# Changing a minibinder against a DUF2505 protein

The target is a DUF2505 domain-containing protein from Microthrixaceae.

Target sequence: MKMTMTHDFDHPIDEVWAMFSDPAAHVAKFEAMGHRDIEVIEEESSDDGLRMVIKRVTDLDVPSIAKKVLPSSPTVTTDDVWKDHGDGTYGGHFAVQMDGVPQRTKGTTSLTANDDGTTHYEVEIDVSVKVPLIGDKIAKASKGELEKQLNAEFAAGDAWLAQA

Starting binder: EEKEFYNYDEESGIRFYVRLEREDGMNIVEQDIEDLETGDRYIFVLPFSDEEFDELMEEAEEKAQ

Modelled complex:
């Protein structure tokens, strides 16, 4: 199952990049979303990018077909790579692991400046549930909860930026 | 009513066994999945409604070859 989500932050791109490149901001956003047991497993930064691995427990509200395979409160680990392209844009890729769940989630991210001084954030996601016959049905049935989770993350980012 | 098959899905990187069985008013799909990328193994025994099972059986018949 593939999808694209976008959000415009009402802030300059340098401020939005400061948020995405700060592991403490990611922890604060996950706390605001109600995630628990948040742990920064790895953080590696350089002049032109960073990699963060963050583990947390979340709650999923998915349809009954997805509940056959997906736990209600999984442990989730995100391996997140960001790069400063050097041209005023930023982007990256990520992979999401769920403990004990036969799934592969990966995607790409990008930040670009809008003409009005706001920032455009785009997330492309590919979800595969590795269960024969029903995996595609489970992935499609889970789309709504994934959209809800991403919209909550966008809202948490808006709130974080407003306090800065 | 019973159907079973074993296959390898190169795209997802899994090797698997599936058994679909309707017996005594119960519709069961058993799945034994090996993820060749991670080495993890998953075993599911999943109940389904009559309508869901009929759809899965039809799909399995198409993929049995």
């Amino acid at each position: 199952m593939k999808m694209t989500m976008t959000h415009d932050f009402d802030h300059p791109i340098d401020e939005v990049w400061a948020m995405f490149s700060d592991p403490a901001a990611h922890v604060a956003k996950f706390e605001a979303m109600g995630h628990r047991d948040i742990e920064v497993i790895e953080e590696e930064s350089s002049d032109d990018g960073l990699r963060m691995v963050i583990k947390r427990v979340t709650d999923l509200d998915v349809p009954s077909i997805a509940k056959k395979v997906l736990p209600s409160s999984p442990t989730v680990t995100t391996d997140d790579v960001w790069k400063d392209h050097g041209d005023g844009t930023y982007g990256g890729h990520f992979a999401v692991q769920m403990d004990g769940v036969p799934q592969r989630t990966k995607g790409t991210t990008s930040l670009t400046a809008n003409d009005d001084g706001t920032t455009h954030y785009e997330v492309e996601i590919d979800v595969s549930v590795k269960v024969p016959l029903i995996g595609d049905k489970i992935a499609k049935a889970s789309k709504g909860e994934l959209e809800k989770q991403l919209n909550a993350e966008f809202a948490a980012g808006d709130a974080w930026l407003a306090q800065a | 009513e019973e159907k079973e098959f074993y296959n390898y899905d190169e795209e997802s990187g899994i090797r698997f066994y599936v058994r679909l069985e309707r017996e005594d008013g119960m519709n069961i799909v058993e799945q034994d999945i090996e993820d060749l990328e991670t080495g993890d193994r998953y075993i599911f025994v999943l109940p389904f409604s009559d309508e869901e099972f009929d759809e899965l059986m039809e799909e399995a018949e198409e993929k049995a070859q």

All structures and effects on binding here are computed predictions, not measurements.

## 1. I14Y/F16V

Binder I14 and F16 both touch target P132, and I14 also meets K130. What does I14Y/F16V do?

Result: The mutant ranks far worse than the start, which remains the working design. It cannot be placed reliably on the target. Enlarging one side chain while shrinking the other may distort the surface holding P132.

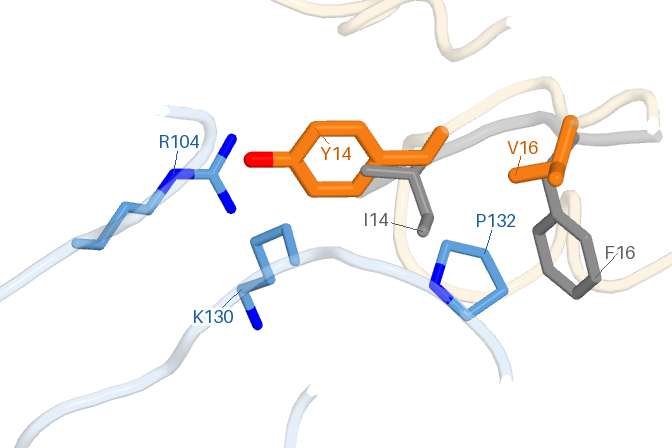
I14Y/F16V, with old side chains gray, new ones orange, and target R104, K130 and P132 blue. Dashes in these pictures mark polar contacts in a single prediction; the text goes by what most predictions agree on, which may be fewer bonds.

## 2. F5A/V18I/D35E

Binder F5 touches target L133, V18 touches P132, and D35 forms a salt bridge with K130. How does F5A/V18I/D35E fare?

Result: Predicted affinity decreases sharply. The binding geometry is uncertain, so contacts cannot show which change matters.

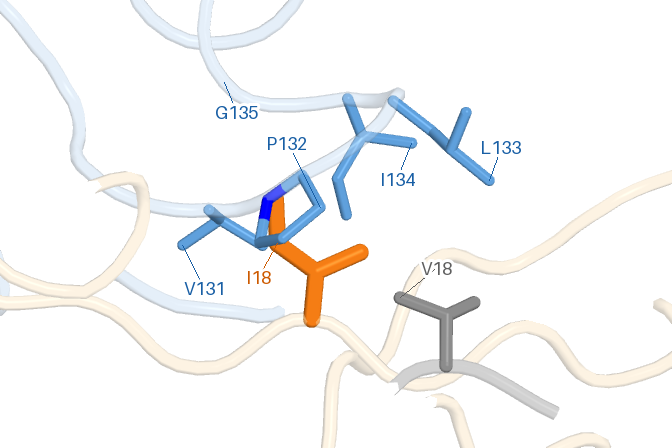
V18I overlaid on the earlier pose, near target V131, P132 and L133.

## 3. D35Y/E37Y/L46Y

Binder D35 and E37 pair with target K130, while L46 rests against K68. What if all three become tyrosine?

Result: A much weaker binder is expected, with no dependable placement. Removing both acidic partners of K130 is a plausible cause.

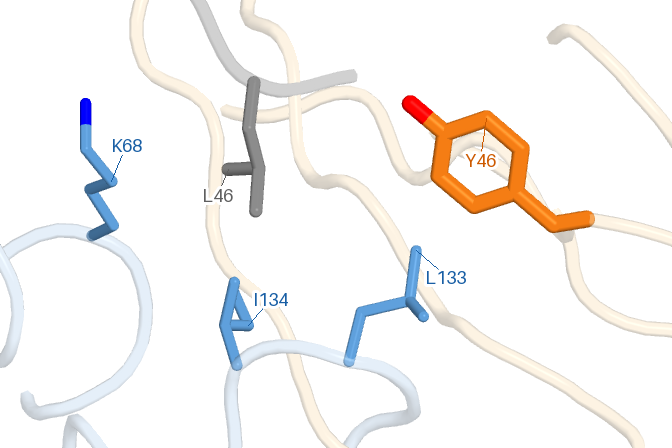
L46Y overlaid on the earlier pose, near target K68, L133 and I134.

## 4. F5K/L20A/L56D

Binder F5, L20 and L56 gather around target L133, with L56 also reaching I134. What follows from F5K/L20A/L56D?

Result: The mutant ranks far worse, and its position is unresolved. Added charges and a shortened side chain probably suit this hydrophobic target loop poorly.

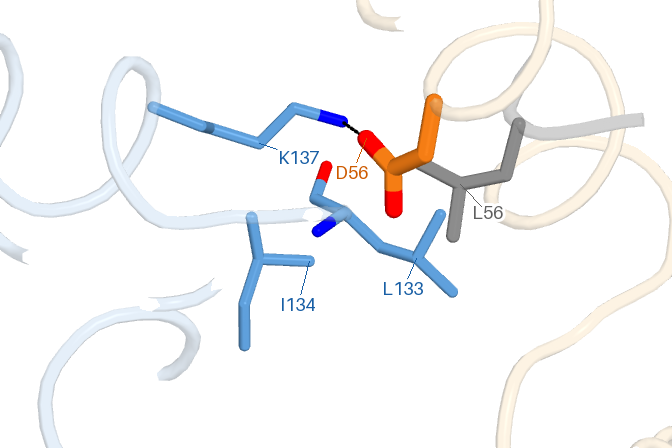
L56D beside target L133, I134 and K137.

## 5. Q31V/A60Y

Binder Q31 touches target P132 and hydrogen-bonds to its backbone, while A60, in the helix, meets L133. How does Q31V/A60Y compare?

Result: The pair is expected to reduce affinity greatly. V31 touches target V131 and P132, but Y60 finds no lasting contact, and binder E37 loses its bridge to K130. Tyrosine may be too bulky here, though neither change is isolated.

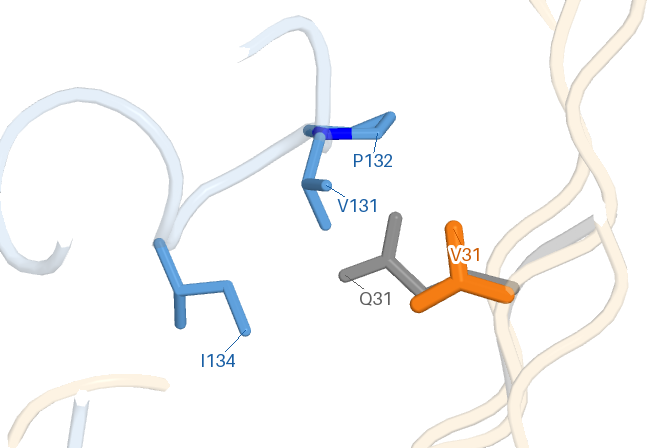
Q31V near target V131, P132 and I134.

## 6. F5W/P47E

Binder F5 lies against target L133, and P47 makes a backbone hydrogen bond to K68. What does F5W/P47E bring?

Result: The ranking is about the same, and the starting design is kept. Both contacts persist, although the E37 bridge to target K130 and the L56 contact with L133 disappear. A backbone bond presumably depends little on the side chain.

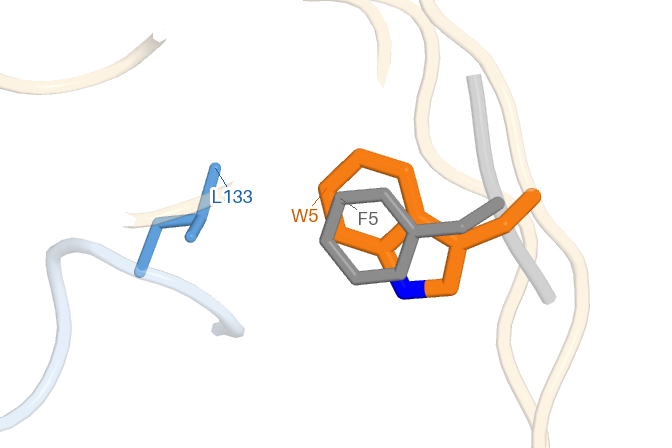
F5W next to target L133.

## 7. I33A/E59K

Binder I33 touches target V131 and P132, while E59 touches L133 and pairs with K137. What happens with I33A/E59K?

Result: Predicted affinity decreases steeply, and no reliable arrangement emerges. Lost hydrophobic bulk, a reversed charge near K137, or both could be responsible.

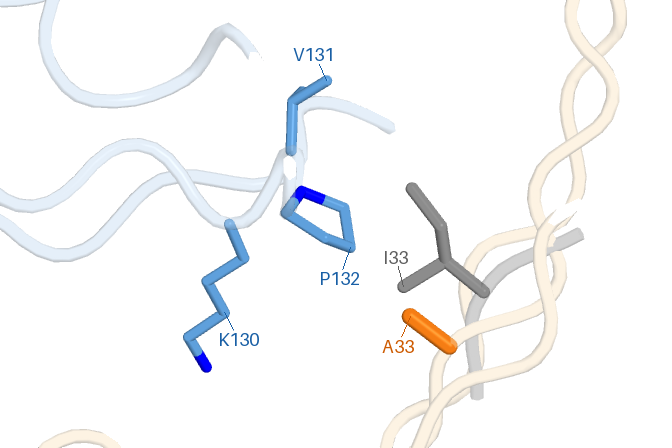
I33A beside target K130, V131 and P132.

## 8. S12D/F16Y

Binder S12, in a loop, makes a backbone hydrogen bond to target K130, and F16 touches P132. Where does S12D/F16Y rank?

Result: It ranks better and becomes the working design. D12 hydrogen-bonds to target S128 and lies against K130, while Y16 stays on P132. Target L133 gains binder K63 as a partner and loses F5. The new polar contact may help, but the changes are not tested separately.

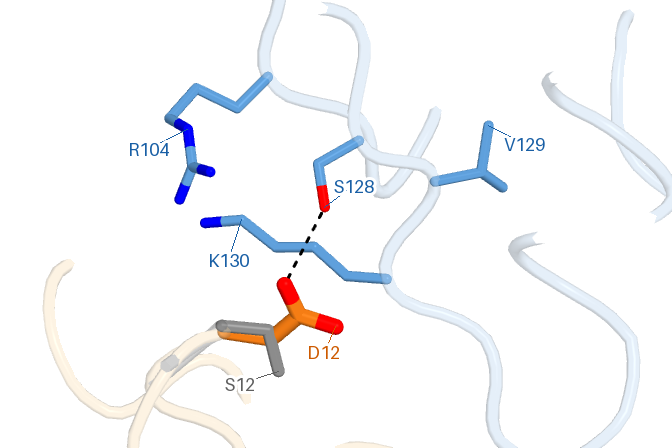
S12D near target R104, S128 and K130.

## 9. I14V/E59A

Binder I14 spans target K130 and P132, and E59 meets L133 and K137. What comes of shortening both with I14V/E59A?

Result: The mutant is expected to be a far weaker binder. V14 reaches only K130, and A59 makes no stable contact. Binder V18 loses P132, and D35 switches from target K130 to R104, suggesting a shifted fit that new salt bridges do not offset.

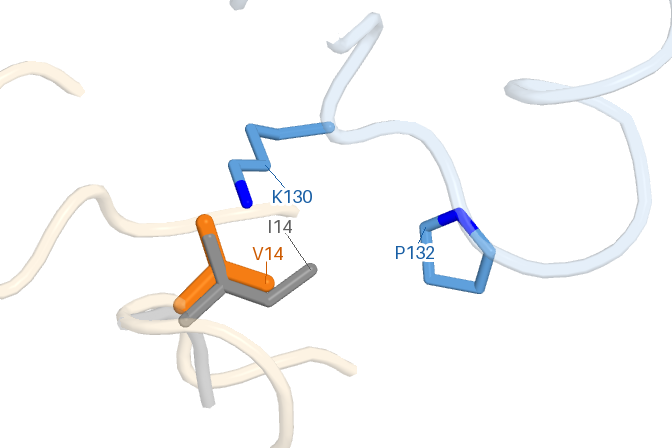
I14V beside target K130 and P132.

## 10. D12L/E30V/F44Y

Binder D12 contacts target S128 and K130, E30 has no regular target partner, and F44 touches V69 and P102. What is the effect of D12L/E30V/F44Y?

Result: Predicted affinity increases, and all three changes carry forward. Binder E11 and L12 make backbone hydrogen bonds to target R104, and E37 adds a salt bridge to it. L12 still touches K130, Y44 keeps the partners of F44, and V30 stays unengaged. Recruiting R104 may explain the gain.

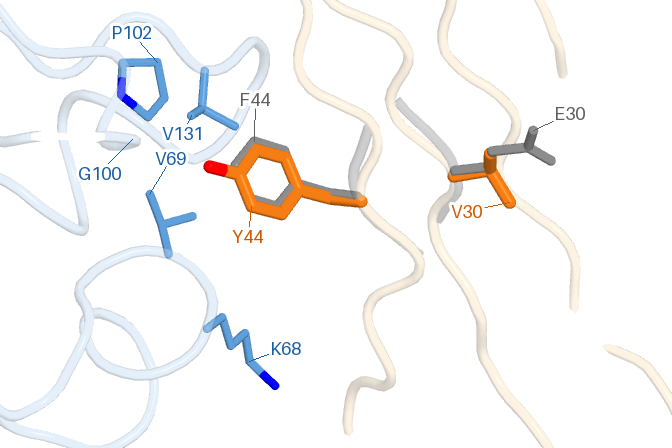
F44Y/E30V, shown with target K68, V69 and P102.

## 11. E11D/E55D

Binder E11 makes a backbone hydrogen bond to target R104, and E55 grazes K137. What does shortening both acids with E11D/E55D do?

Result: Predicted affinity is essentially unchanged, so neither change is kept. D11 retains the bond and D55 has no lasting contact. Side-chain length seems to matter little here.

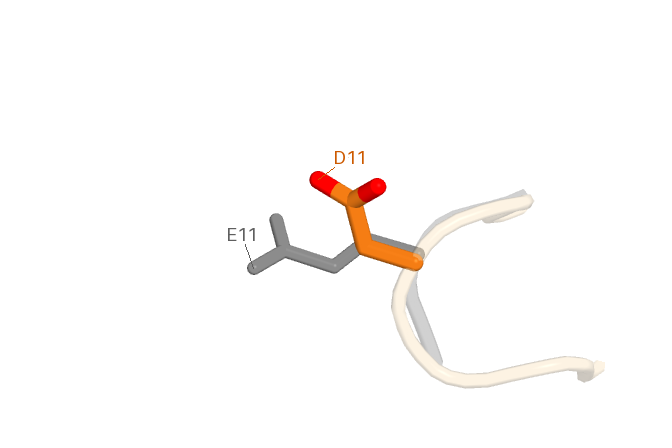
E11D, with no target residue near enough to draw.

## 12. I14Y/D35Y

Binder I14 touches target K130 and P132, and D35 pairs with K130. How does I14Y/D35Y perform?

Result: It ranks far worse. Y14 keeps both partners, and Y35 touches target P102 and K130, hydrogen-bonding to the latter's backbone. However, the D35 salt bridge is gone, as are the bonds from binder E11, L12 and E37 to R104. The rings apparently cannot replace this polar network.

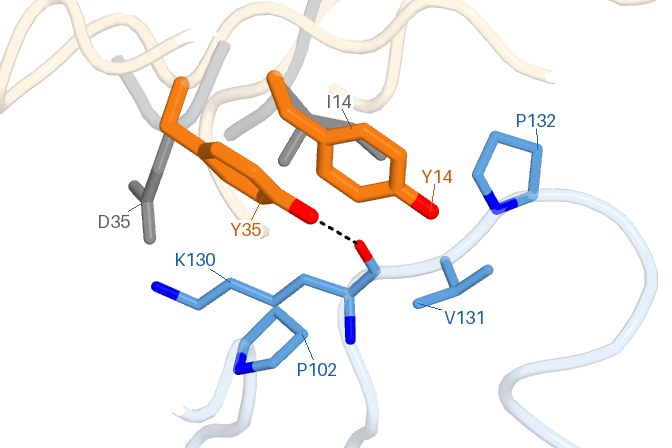
I14Y/D35Y near target P102, K130 and P132.

## 13. I14L/Y16N/Y44I

Binder I14 touches target K130 and P132, Y16 touches P132, and Y44 covers V69 and P102. What about I14L/Y16N/Y44I?

Result: These changes are expected to reduce affinity substantially. L14 and N16 keep their partners, but I44 meets target V131 instead, and the backbone bonds to R104 disappear. Removing the aromatic rings may loosen the fit.

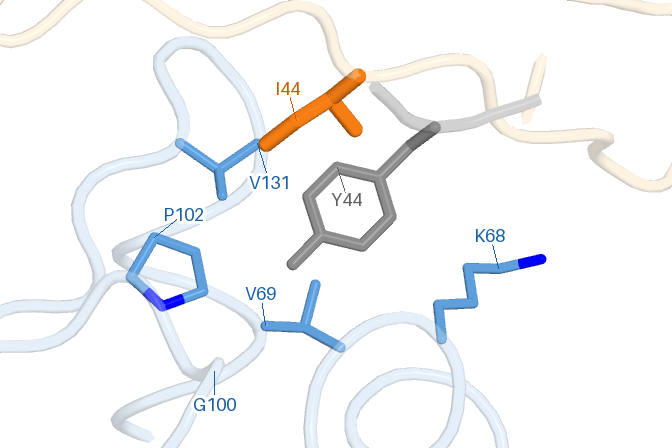
Y44I with target V69, P102 and V131.

## 14. V18L/I33L/F48L

Binder V18 touches target P132, I33 touches V131 and P132, and F48 meets K68 and I134. What if each becomes leucine?

Result: A much weaker binder is expected, and its placement is uncertain. All three positions remain hydrophobic, so shape probably matters. Leucine also lacks the beta-branching that suits valine and isoleucine to strands.

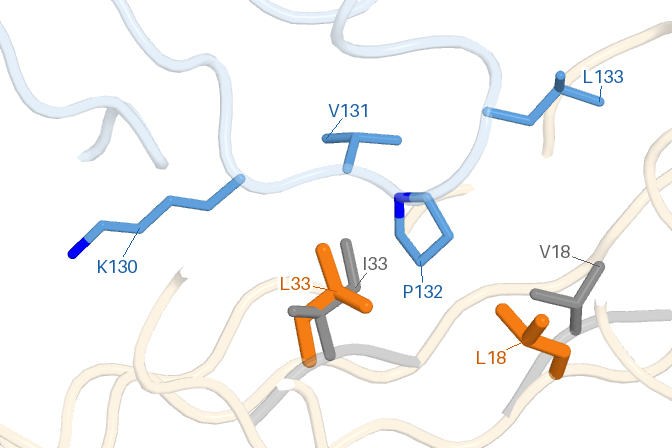
I33L/V18L near target V131, P132 and L133.

## 15. L12I/E59K

Binder L12 bonds to target R104 and touches K130, while E59 touches L133 and pairs with K137. How does L12I/E59K rank?

Result: It is roughly level with the working design and is not adopted. I12 touches only K130, and K59 hydrogen-bonds to the L133 backbone. The K137 bridge thus looks dispensable, pointing toward I33A in mutant 7 and I14V in mutant 9, although the backgrounds differ.

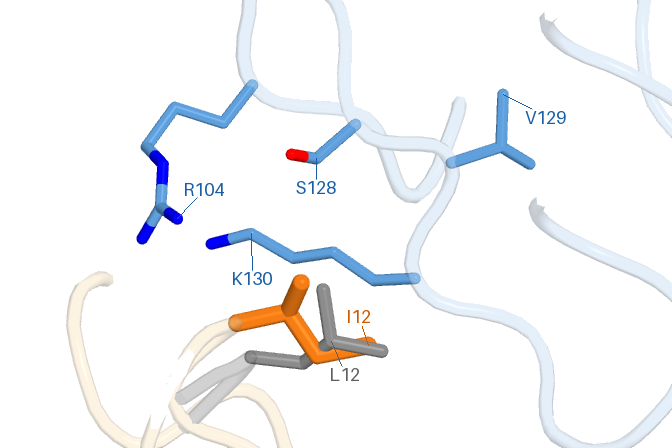
L12I beside target R104, S128 and K130.

## 16. E37R/F48E

Binder E37 pairs with target R104 and K130, and F48 lies against K68 and I134. What does E37R/F48E yield?

Result: Predicted affinity decreases greatly. R37 sits near the positive R104 and K130, E48 has no stable contact, and binder P47 loses its bond to K68. Charge repulsion and lost aromatic packing probably both contribute.

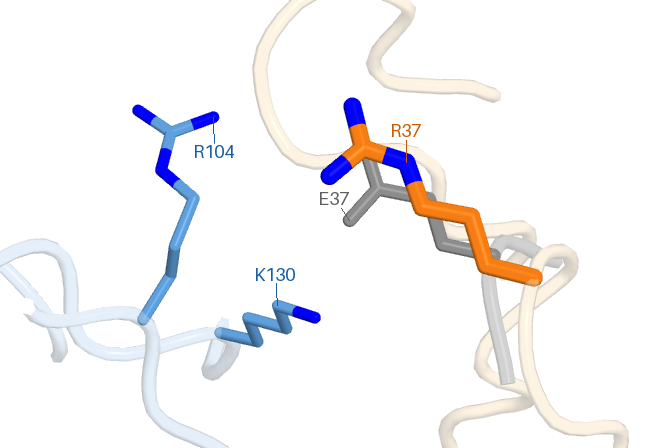
E37R next to target R104 and K130.

## 17. G13E/Q31F

Binder G13 brushes target R104, and Q31 touches and hydrogen-bonds to P132. How does G13E/Q31F fare?

Result: The pair is expected to enhance affinity and is kept. F31 contacts target V131, P132, L133 and I134, while E13 only grazes R104 and K130. Binder L12 moves its backbone bond to K130, I14 loses P132, and L20 loses L133. Broader hydrophobic coverage by F31 is a likely reason for the gain, though E13 may contribute.

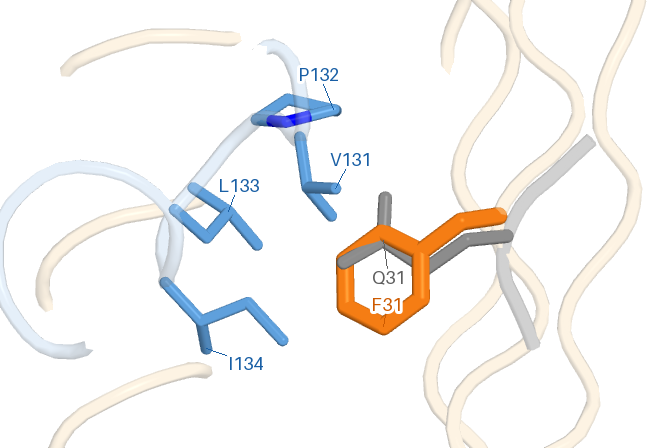
Q31F with target V131, P132, L133 and I134.

## What does this target want from a binder?

The best design is mutant 17, which carries S12L/G13E/F16Y/E30V/Q31F/F44Y. It ranks far better than the start and has a confidently predicted interface.

Final binder: EEKEFYNYDEELEIRYYVRLEREDGMNIVVFDIEDLETGDRYIYVLPFSDEEFDELMEEAEEKAQ

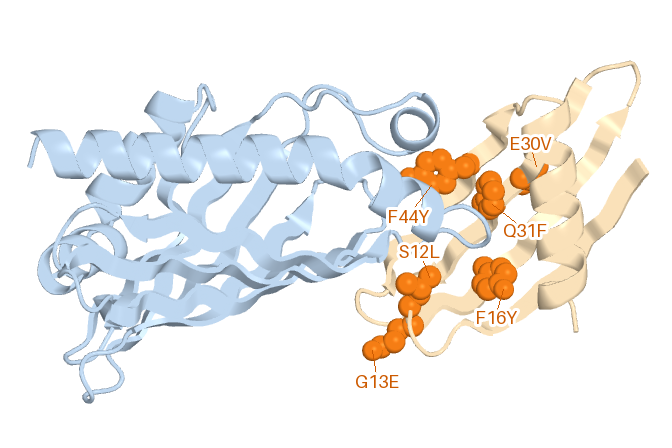
The final complex, with the target pale blue, the binder pale orange, and side chains that differ from the start as orange spheres.

The predictions favor a closely fitted hydrophobic surface around the target loop from V131 to I134. The binder supplies it with aromatics at 16, 31 and 48, beta-branched V18 and I33, and L56. Binder Y42 and Y44 cover the neighboring patch around target P102, while L46 and P47 hold K68.

Target R104 and K130 favor acids at binder 35 and 37, backbone hydrogen bonds from 11 and 12, and I14 against the lysine. Binder positions 11, 12, 47, 55 and 59 appear more tolerant.

Since the changes all come in groups, the cautions are inferences. The predictions argue against replacing D35 or E37 with aromatic or positive residues, adding charge at 48 or 56, and reshaping I14, V18 or I33, even conservatively.